# Nanobody variants against the ribosomal protein uS9

The target is the small ribosomal subunit protein uS9 from Planctomycetota, possibly one domain of it. The binder is a nanobody of 115 residues.

Target sequence: MVAVKKDKINGDALGTGRRKSSIARVRVRAGSGKVTINRKPLEAYFVNDQDREAIVQTLESCSVREAVDVLVRVHGGGTTGQAGAVRMGLARALVSFNEEHFHTLRDGDFLTRDSRMKERKKPGLRGARRGVQFSKR

Starting nanobody sequence: EVQLVESGGGLVQTGDSLRLSCAASGSISINHNVAWFRQAPGKQRELVARVDSDNRAYYADFAKVRFTISRDTAKQTVYLQMSSLRPEDTAVYYCAVWQGRGVYWGQGTQVTVSS

Structures and binding effects here all come from a structure prediction model; they are reasonable guesses, not measurements. Residues are numbered sequentially along each chain, not by an antibody scheme.

The modelled site on the target has three parts. One is a loop running from Lys6 to Gly11, rich in charge and ending in glycines. The second is a small hydrophobic patch formed by Ala30, Ala67 and Phe97. The third is a polar edge around Glu100, with Ser63 nearby.

In the starting design, CDR2 covers the loop: Asp52 forms a salt bridge with Lys6, Arg50 hydrogen-bonds to the backbone of Gly11, and Tyr58 lies against Asn10 and Gly11. CDR3 covers the patch with Trp98, while the backbones of Gly100 and Arg101 hydrogen-bond to Glu100 and Ser63. In CDR1, Asn33 hydrogen-bonds to the backbone of Phe97. The starting design is the first running best.

## 1. D52G, Y58E, G100S

Two replacements fall in CDR2 and one in CDR3. Asp52 holds the salt bridge with the target's Lys6, Tyr58 packs against Asn10 and Gly11, and Gly100 hydrogen-bonds through its backbone to the target's Glu100.

Predicted binding is much weaker, so the running best stays. The model offers no reliable view of the new contacts. One likely factor is the loss of the aromatic ring at position 58, but three changes arrive together and none can be singled out.

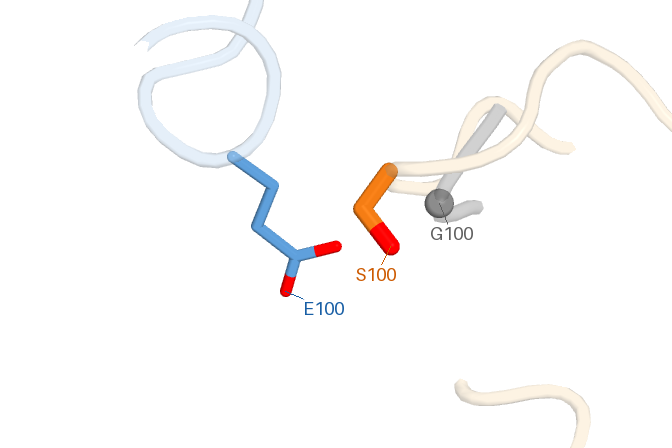
Close-up of G100S, with the old side chain in gray, the new one in orange and the target's Glu100 in blue. Each close-up shows one of several predicted models, with close polar atoms joined by dashes; the text follows the consensus of the predictions, so the two can differ.

## 2. Y58P, G100S

This variant leaves Asp52 alone. Tyr58 again starts from its packing on Asn10 and Gly11, and Gly100 from its backbone hydrogen bond to the target's Glu100.

The pair is expected to reduce affinity sharply, and the running best is unchanged. The new interface is not resolved with confidence. Proline, like glutamate, has no aromatic ring to lay against the loop, which may contribute; the share of G100S remains unknown.

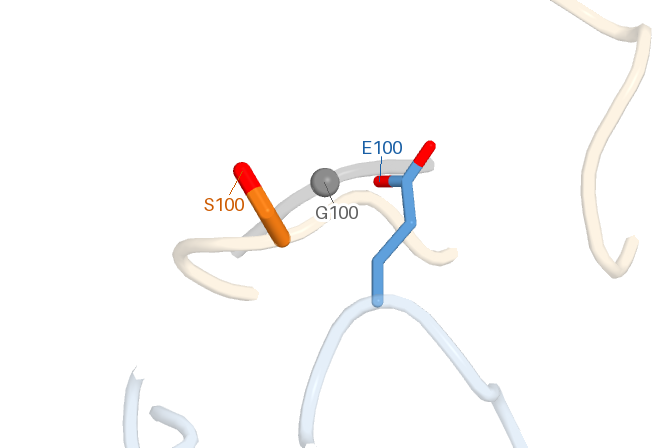
Close-up of G100S beside the target's Glu100.

## 3. H32N, D52P

His32, in CDR1, makes only slight contact with the target's Glu100. Asp52, in CDR2, carries the salt bridge with Lys6.

This variant is expected to hurt binding, by a plain margin, and neither replacement is kept. No dependable contacts can be read for Asn32 or Pro52. Proline is stiff and may disturb the CDR2 loop, though the data do not separate it from H32N.

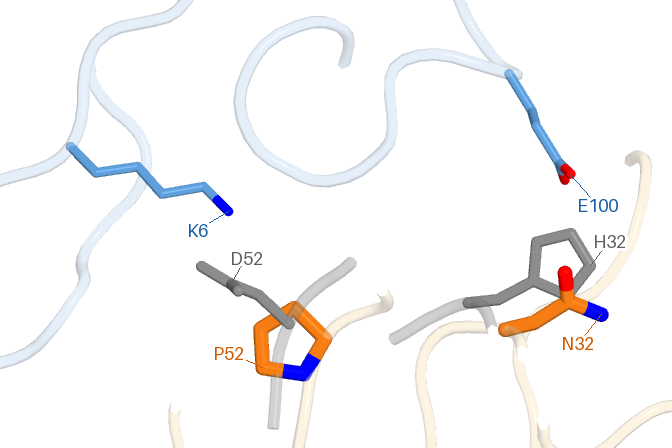
Close-up of H32N and D52P, with the target's Lys6 and Glu100.

## 4. H32R, W98M, G100L

His32 lightly touches the target's Glu100, and Gly100 hydrogen-bonds to that same residue through its backbone. Between them in the interface, Trp98 of CDR3 covers Ala30, Ala67 and Phe97.

Predicted affinity decreases by a large amount; the starting design is still the running best. The modelled pose is too uncertain to show what replaces the old contacts. Methionine is hydrophobic but not aromatic, so it may be a poorer partner for Phe97.

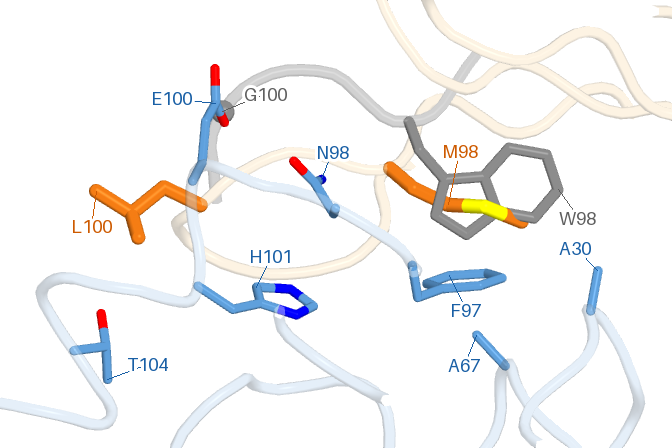
Close-up of W98M and G100L, with target residues including Ala30, Ala67, Phe97 and Glu100.

## 5. Y58R, G102L

Tyr58 packs on the target's Asn10 and Gly11. Gly102, near the end of CDR3, grazes Cys62 and Ser63.

The model expects much weaker binding, and both positions revert. It gives no trustworthy contacts for either new side chain. Arg58 would bring positive charge to a loop that already holds Lys6 and Lys8, a plausible source of repulsion, but G102L may be just as responsible.

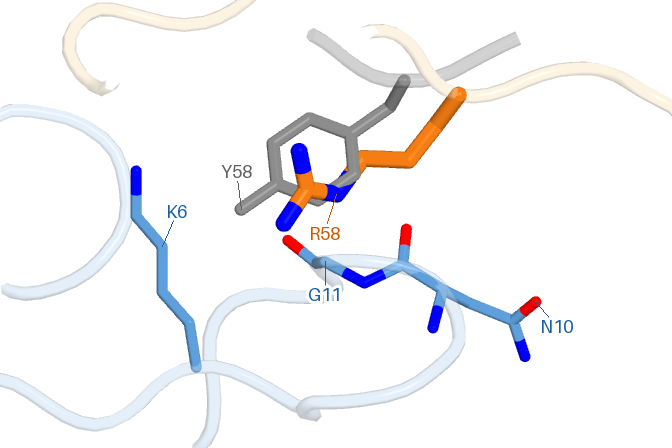
Close-up of Y58R, with the target's Lys6, Asn10 and Gly11.

## 6. N33Q, D52P, W98I

One replacement falls in each CDR. Asn33 uses its side chain to hydrogen-bond to the backbone of the target's Phe97, Asp52 pairs with Lys6, and Trp98 packs on Ala30, Ala67 and Phe97.

Together they are expected to reduce affinity strongly, so none is carried forward. The altered interface cannot be read with confidence. Isoleucine keeps the greasy character of position 98 but loses the ring, which may matter; the effect of N33Q is hidden in the combination.

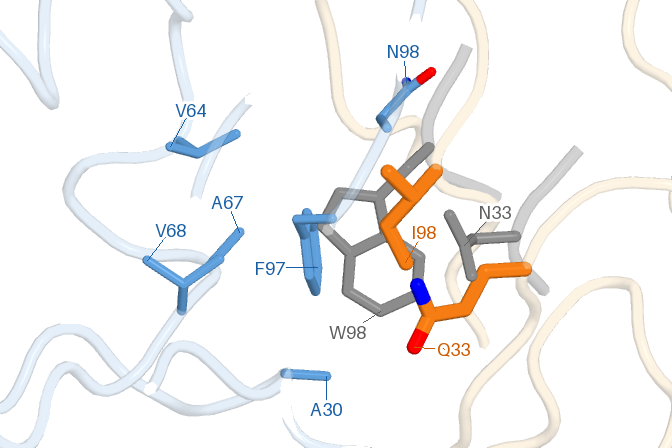
Close-up of W98I and N33Q, with target residues including Ala30, Ala67 and Phe97.

## 7. I30S, N33Q

Both replacements lie in CDR1. Ile30 has no steady contact with the target, while Asn33 hydrogen-bonds to the backbone of Phe97.

Predicted binding is stronger, and this variant becomes the running best, carrying Ser30 and Gln33 forward. Gln33 now packs on Phe97 in place of the hydrogen bond; Ser30 still has no steady contact. Glutamine has the same amide group as asparagine on a longer chain, which may let it cover more of Phe97. I30S could also contribute.

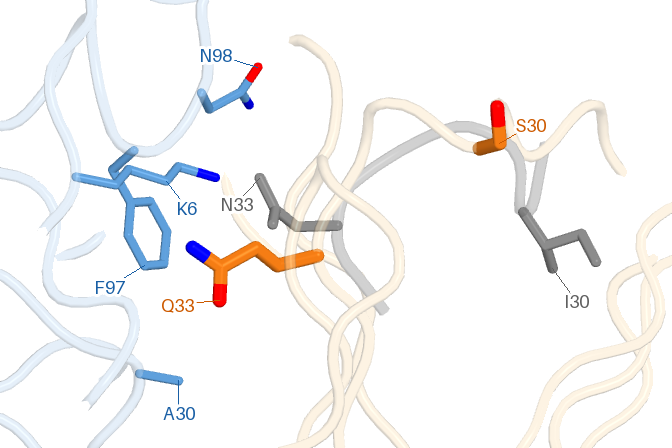
Close-up of N33Q and I30S, with target residues including Ala30 and Phe97.

## 8. S53V, W98I, R101I

Ser53, in CDR2, hydrogen-bonds to the target's Lys6. Trp98 sits on the patch of Ala30, Ala67 and Phe97, and Arg101 hydrogen-bonds to Ser63 through its backbone.

The set is expected to hurt binding badly, and the running best holds. What the new residues touch is left unsettled by the model. Valine cannot hydrogen-bond to Lys6 through its side chain, and isoleucine again lacks a ring; either could contribute.

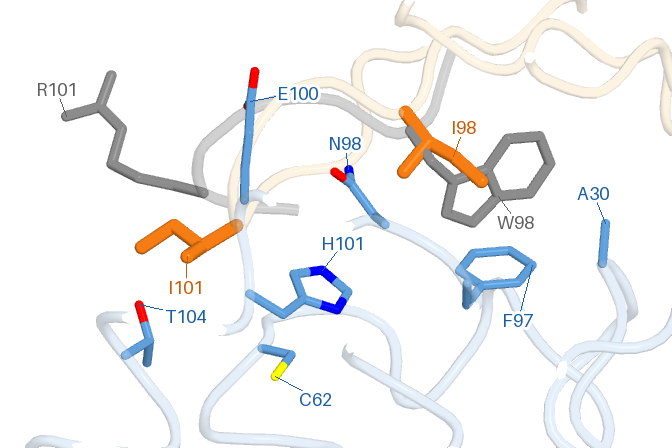
Close-up of W98I and R101I, with target residues including Ala30, Cys62, Phe97 and Glu100.

## 9. D52N, G100S

In the running best's pose, Asp52 has only a light contact with the target's Lys6. Gly100 keeps its backbone hydrogen bond to Glu100.

Predicted affinity decreases, plainly rather than drastically, and both replacements are dropped. Yet the modelled contacts look fuller: Asn52 hydrogen-bonds to the backbone of Gly11, and Ser100 retains the backbone hydrogen bond while also packing on Glu100. These contacts do not explain the loss.

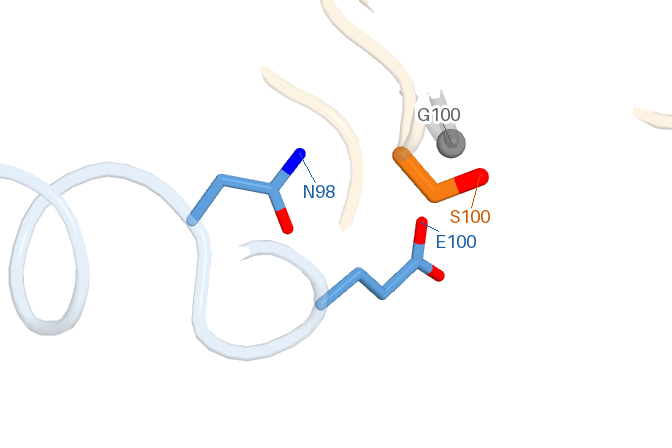
Close-up of G100S, with the target's Asn98 and Glu100.

## 10. R50K, S53Y, Y58W

All three replacements are in CDR2. Arg50 hydrogen-bonds to the backbone of the target's Asn10, Ser53 hydrogen-bonds to Lys6, and Tyr58 packs on Asn10 and Gly11.

Predicted binding is much weaker, and the running best remains. Lys50 hydrogen-bonds to the backbone of Gly11 instead. Tyr53 only skims Lys6, Ser96 and Glu99. Trp58 packs on Asn10 and hydrogen-bonds to its backbone, but no longer packs on Gly11. Elsewhere, Gln33 gains a hydrogen bond to the backbone of Phe97. The larger side chains at 53 and 58 may fit this loop less well.

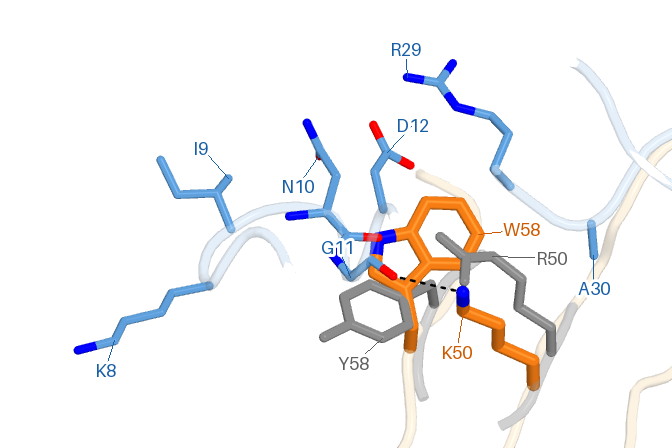
Close-up of Y58W and R50K, with target residues including Asn10, Gly11, Asp12 and Arg29.

## 11. S53Y, Y58T

Ser53 starts with its hydrogen bond to the target's Lys6, and Tyr58 with its packing on Asn10 and Gly11.

The model expects a large drop in affinity, and neither change is kept. It does not place the new side chains reliably. Threonine is polar but small and without a ring, so it probably covers less of the loop than tyrosine; S53Y may add to the loss.

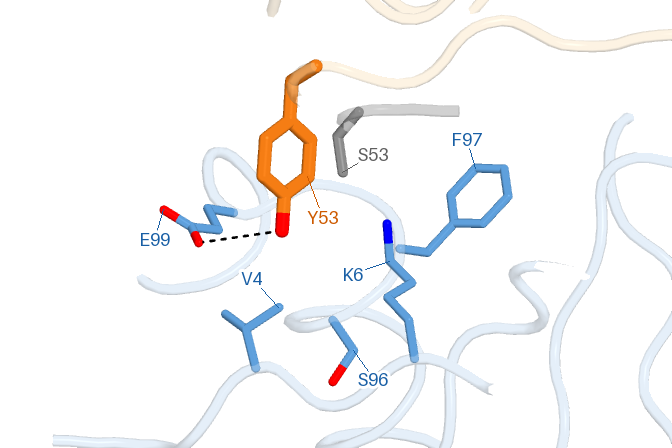
Close-up of S53Y, with target residues including Lys6, Phe97 and Glu99.

## 12. W98F, Q99T

These are neighbors in CDR3. Trp98 packs on the target's Ala30, Ala67 and Phe97, while Gln99 lightly touches Asn98 and Glu100.

This variant is expected to enhance affinity and becomes the running best, so Phe98 and Thr99 join Ser30 and Gln33. Phe98 holds all three packing contacts and adds a hydrogen bond from its own backbone to Asn98. Thr99 still makes only light contact, now reaching His101 too. Phenylalanine keeps an aromatic ring in a smaller side chain, which may suit the patch; Q99T is not tested apart from it.

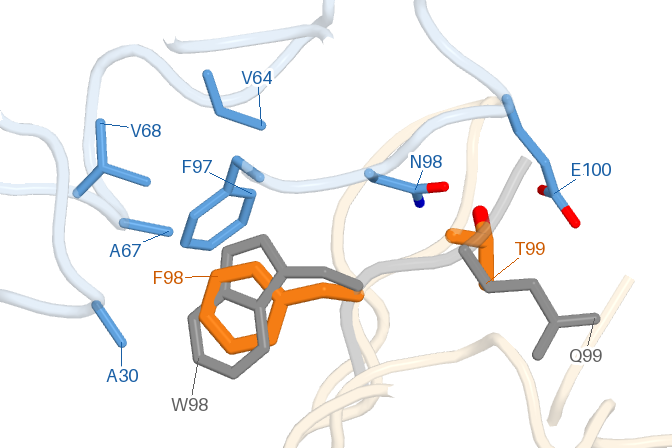
Close-up of W98F and Q99T, with target residues including Ala30, Ala67, Phe97 and Asn98.

## 13. Q33N, F98W, T99Q

Each replacement restores the starting residue. Gln33 packs on the target's Phe97; Phe98 packs on Ala30, Ala67 and Phe97 and hydrogen-bonds through its backbone to Asn98; Thr99 lightly touches Asn98, Glu100 and His101.

Affinity is expected to fall steeply, and the running best keeps its newer residues. The contacts of the reverted side chains are not modelled with confidence. The result agrees with the two earlier gains, but does not divide the effect among the three positions.

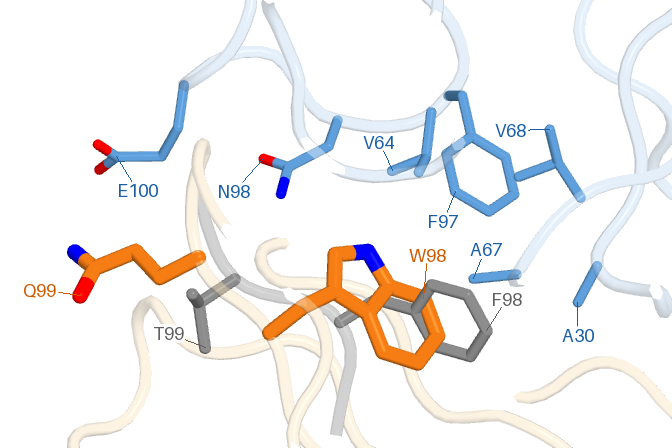
Close-up of F98W and T99Q, with target residues including Ala30, Ala67, Phe97 and Glu100.

## 14. D52E, Y58L

Asp52 forms a salt bridge with the target's Lys6, and Tyr58 packs on Asn10 and Gly11.

Predicted binding is far weaker, leaving the running best in place. Glu52 merely brushes Lys6 and Gly11, and Leu58 has only slight contact with Ile9 and Asn10. Arg45, in the framework, also loses its hydrogen bond to the backbone of Glu66. Leucine is hydrophobic but not aromatic, and this may be part of why the loop is covered less well.

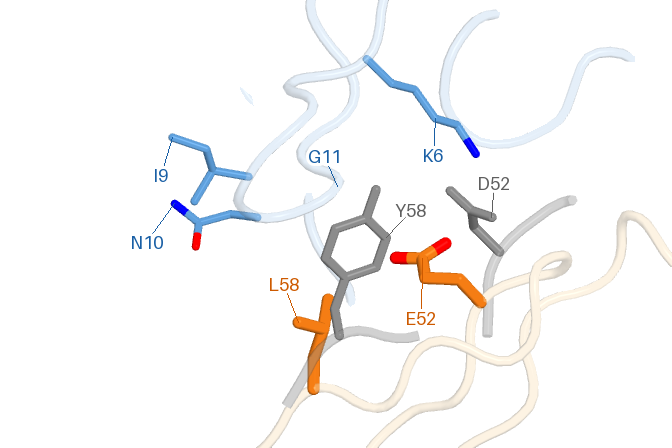
Close-up of Y58L and D52E, with the target's Lys6, Ile9, Asn10 and Gly11.

## 15. S53T, G100L, G102E

Ser53 hydrogen-bonds to the target's Lys6, Gly100 to Glu100 through its backbone, and Gly102 makes slight contact with Cys62 and Ser63.

This combination is expected to hurt severely, and all three positions revert. No new contact can be assigned with confidence. Both glycines gain sizeable side chains where there were none, so crowding is a reasonable suspicion, though S53T cannot be excluded.

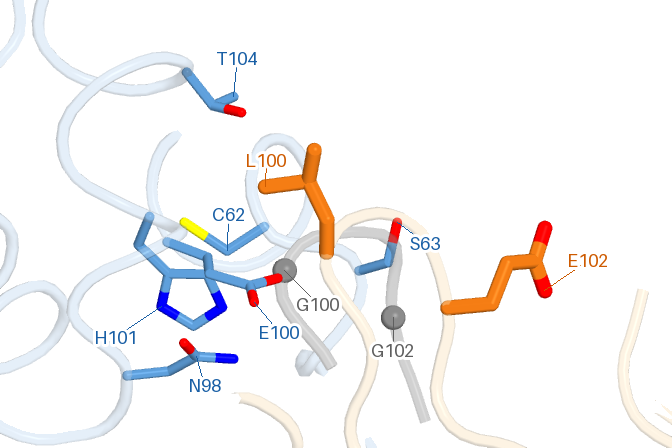
Close-up of G100L and G102E, with target residues including Cys62, Ser63 and Glu100.

## 16. Q33N, F98W

Thr99 now stays, while positions 33 and 98 return to their starting residues. Gln33 packs on the target's Phe97; Phe98 packs on Ala30, Ala67 and Phe97, with a backbone hydrogen bond to Asn98.

The predicted loss is again large, and Gln33 and Phe98 are retained. Still, Trp98 keeps every contact listed for Phe98, Asn33 both packs on Phe97 and hydrogen-bonds to its backbone, and Asp54 gains a salt bridge with Lys6. The contacts offer no explanation.

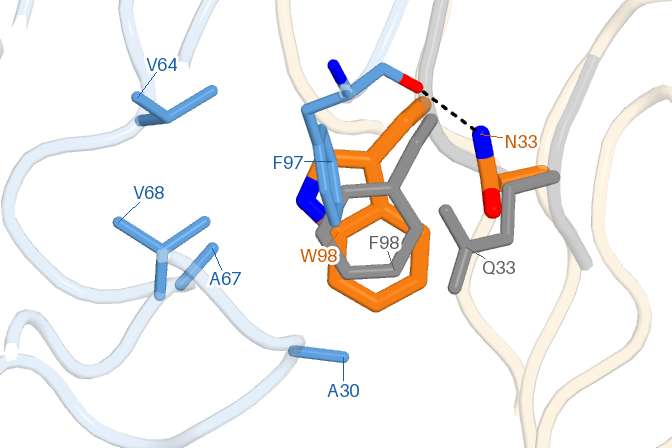
Close-up of F98W and Q33N, with target residues including Ala30, Ala67 and Phe97.

## 17. H32S, V34A, D52L

His32 hydrogen-bonds to the target's Glu100, Val34 has no steady target contact, and Asp52 forms the salt bridge with Lys6.

Predicted affinity increases, and Ser32, Ala34 and Leu52 enter the running best. Leu52 packs on Gly11. Ser32 only grazes Asn98, but Ser29 picks up a hydrogen bond to Glu100. Arg50 loses its hydrogen bond to the backbone of Gly11 and packs on Arg29, a neighbor of like charge. Hydrophobic contact with Gly11 may compensate for the lost salt bridge, but the three replacements are not separated.

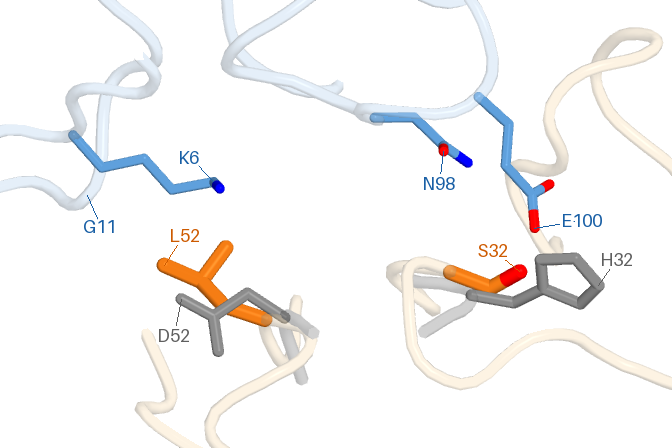
Close-up of D52L and H32S, with the target's Lys6, Gly11, Asn98 and Glu100.

## 18. R56Q, G102Y

Arg56, in CDR2, hydrogen-bonds to the backbone of the target's Asp7. Gly102 lightly touches Cys62 and Ser63.

The pair is expected to reduce affinity greatly, and the running best stands. Gln56 has no steady contact, and Tyr102 only skims Ser63. Arg50 regains a hydrogen bond to the backbone of Gly11, while Tyr58 loses its own. Glutamine is shorter than arginine and uncharged, which may cost it the hold on Asp7; the bulk of Tyr102 could also hurt.

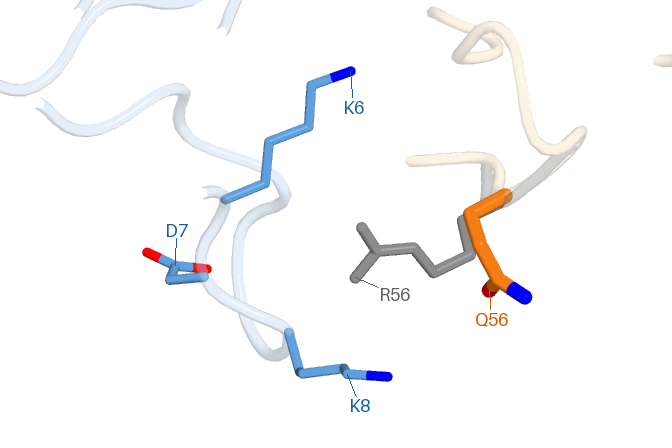
Close-up of R56Q, with the target's Lys6, Asp7 and Lys8.

## The overall best

The best design is variant 17, which differs from the start by I30S, H32S, N33Q, V34A, D52L, W98F and Q99T. Its predicted affinity is much higher than that of the starting design, and its modelled interface is confident.

Final nanobody sequence: EVQLVESGGGLVQTGDSLRLSCAASGSISSNSQAAWFRQAPGKQRELVARVLSDNRAYYADFAKVRFTISRDTAKQTVYLQMSSLRPEDTAVYYCAVFTGRGVYWGQGTQVTVSS

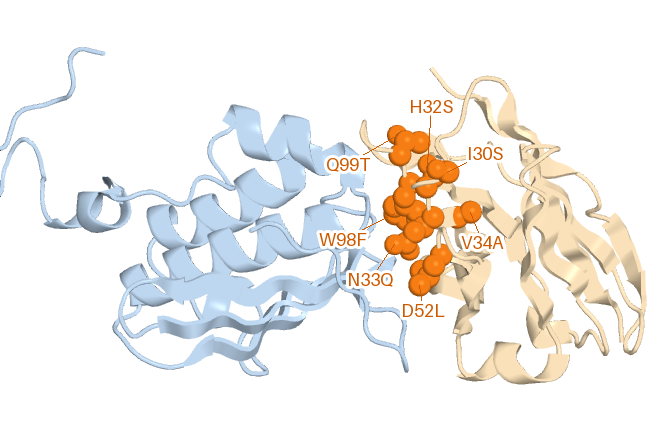
The whole final complex, with the target in pale blue, the binder in pale orange and the side chains that differ from the start as orange spheres.

## What this target wants from a binder

On the hydrophobic patch, the predictions favor an aromatic side chain at position 98. Methionine and isoleucine appear only in losing sets, while phenylalanine enters with a gain. Reverting it to tryptophan together with Q33N is costly, so Phe98 and Gln33 are best kept as a pair.

On the Lys6 to Gly11 loop, Tyr58 is worth keeping: it packs on Asn10 and Gly11 and hydrogen-bonds to the backbones of Lys8 and Gly11. Glutamate, proline, arginine, tryptophan, threonine and leucine all lose there, always alongside other changes. Arg56 holds the backbone of Asp7, and Arg50 reaches the backbone of Asn10 and pairs with Asp12; keeping both is the cautious choice. Position 52 does not need its negative charge, since leucine belongs to the best design, whereas glycine, proline, asparagine and glutamate sit in losing sets. Changes to Ser53 also fare badly, though never alone.

Along the Glu100 edge, small residues look safest. Ser29 hydrogen-bonds to Glu100, and Gly100 does so through its backbone. Serine or leucine at 100, and leucine, glutamate or tyrosine at 102, are all in losing combinations, so adding side chains at these glycines is best avoided.

Finally, a fuller list of contacts does not guarantee stronger predicted binding: variants 9 and 16 both keep or gain contacts and still lose.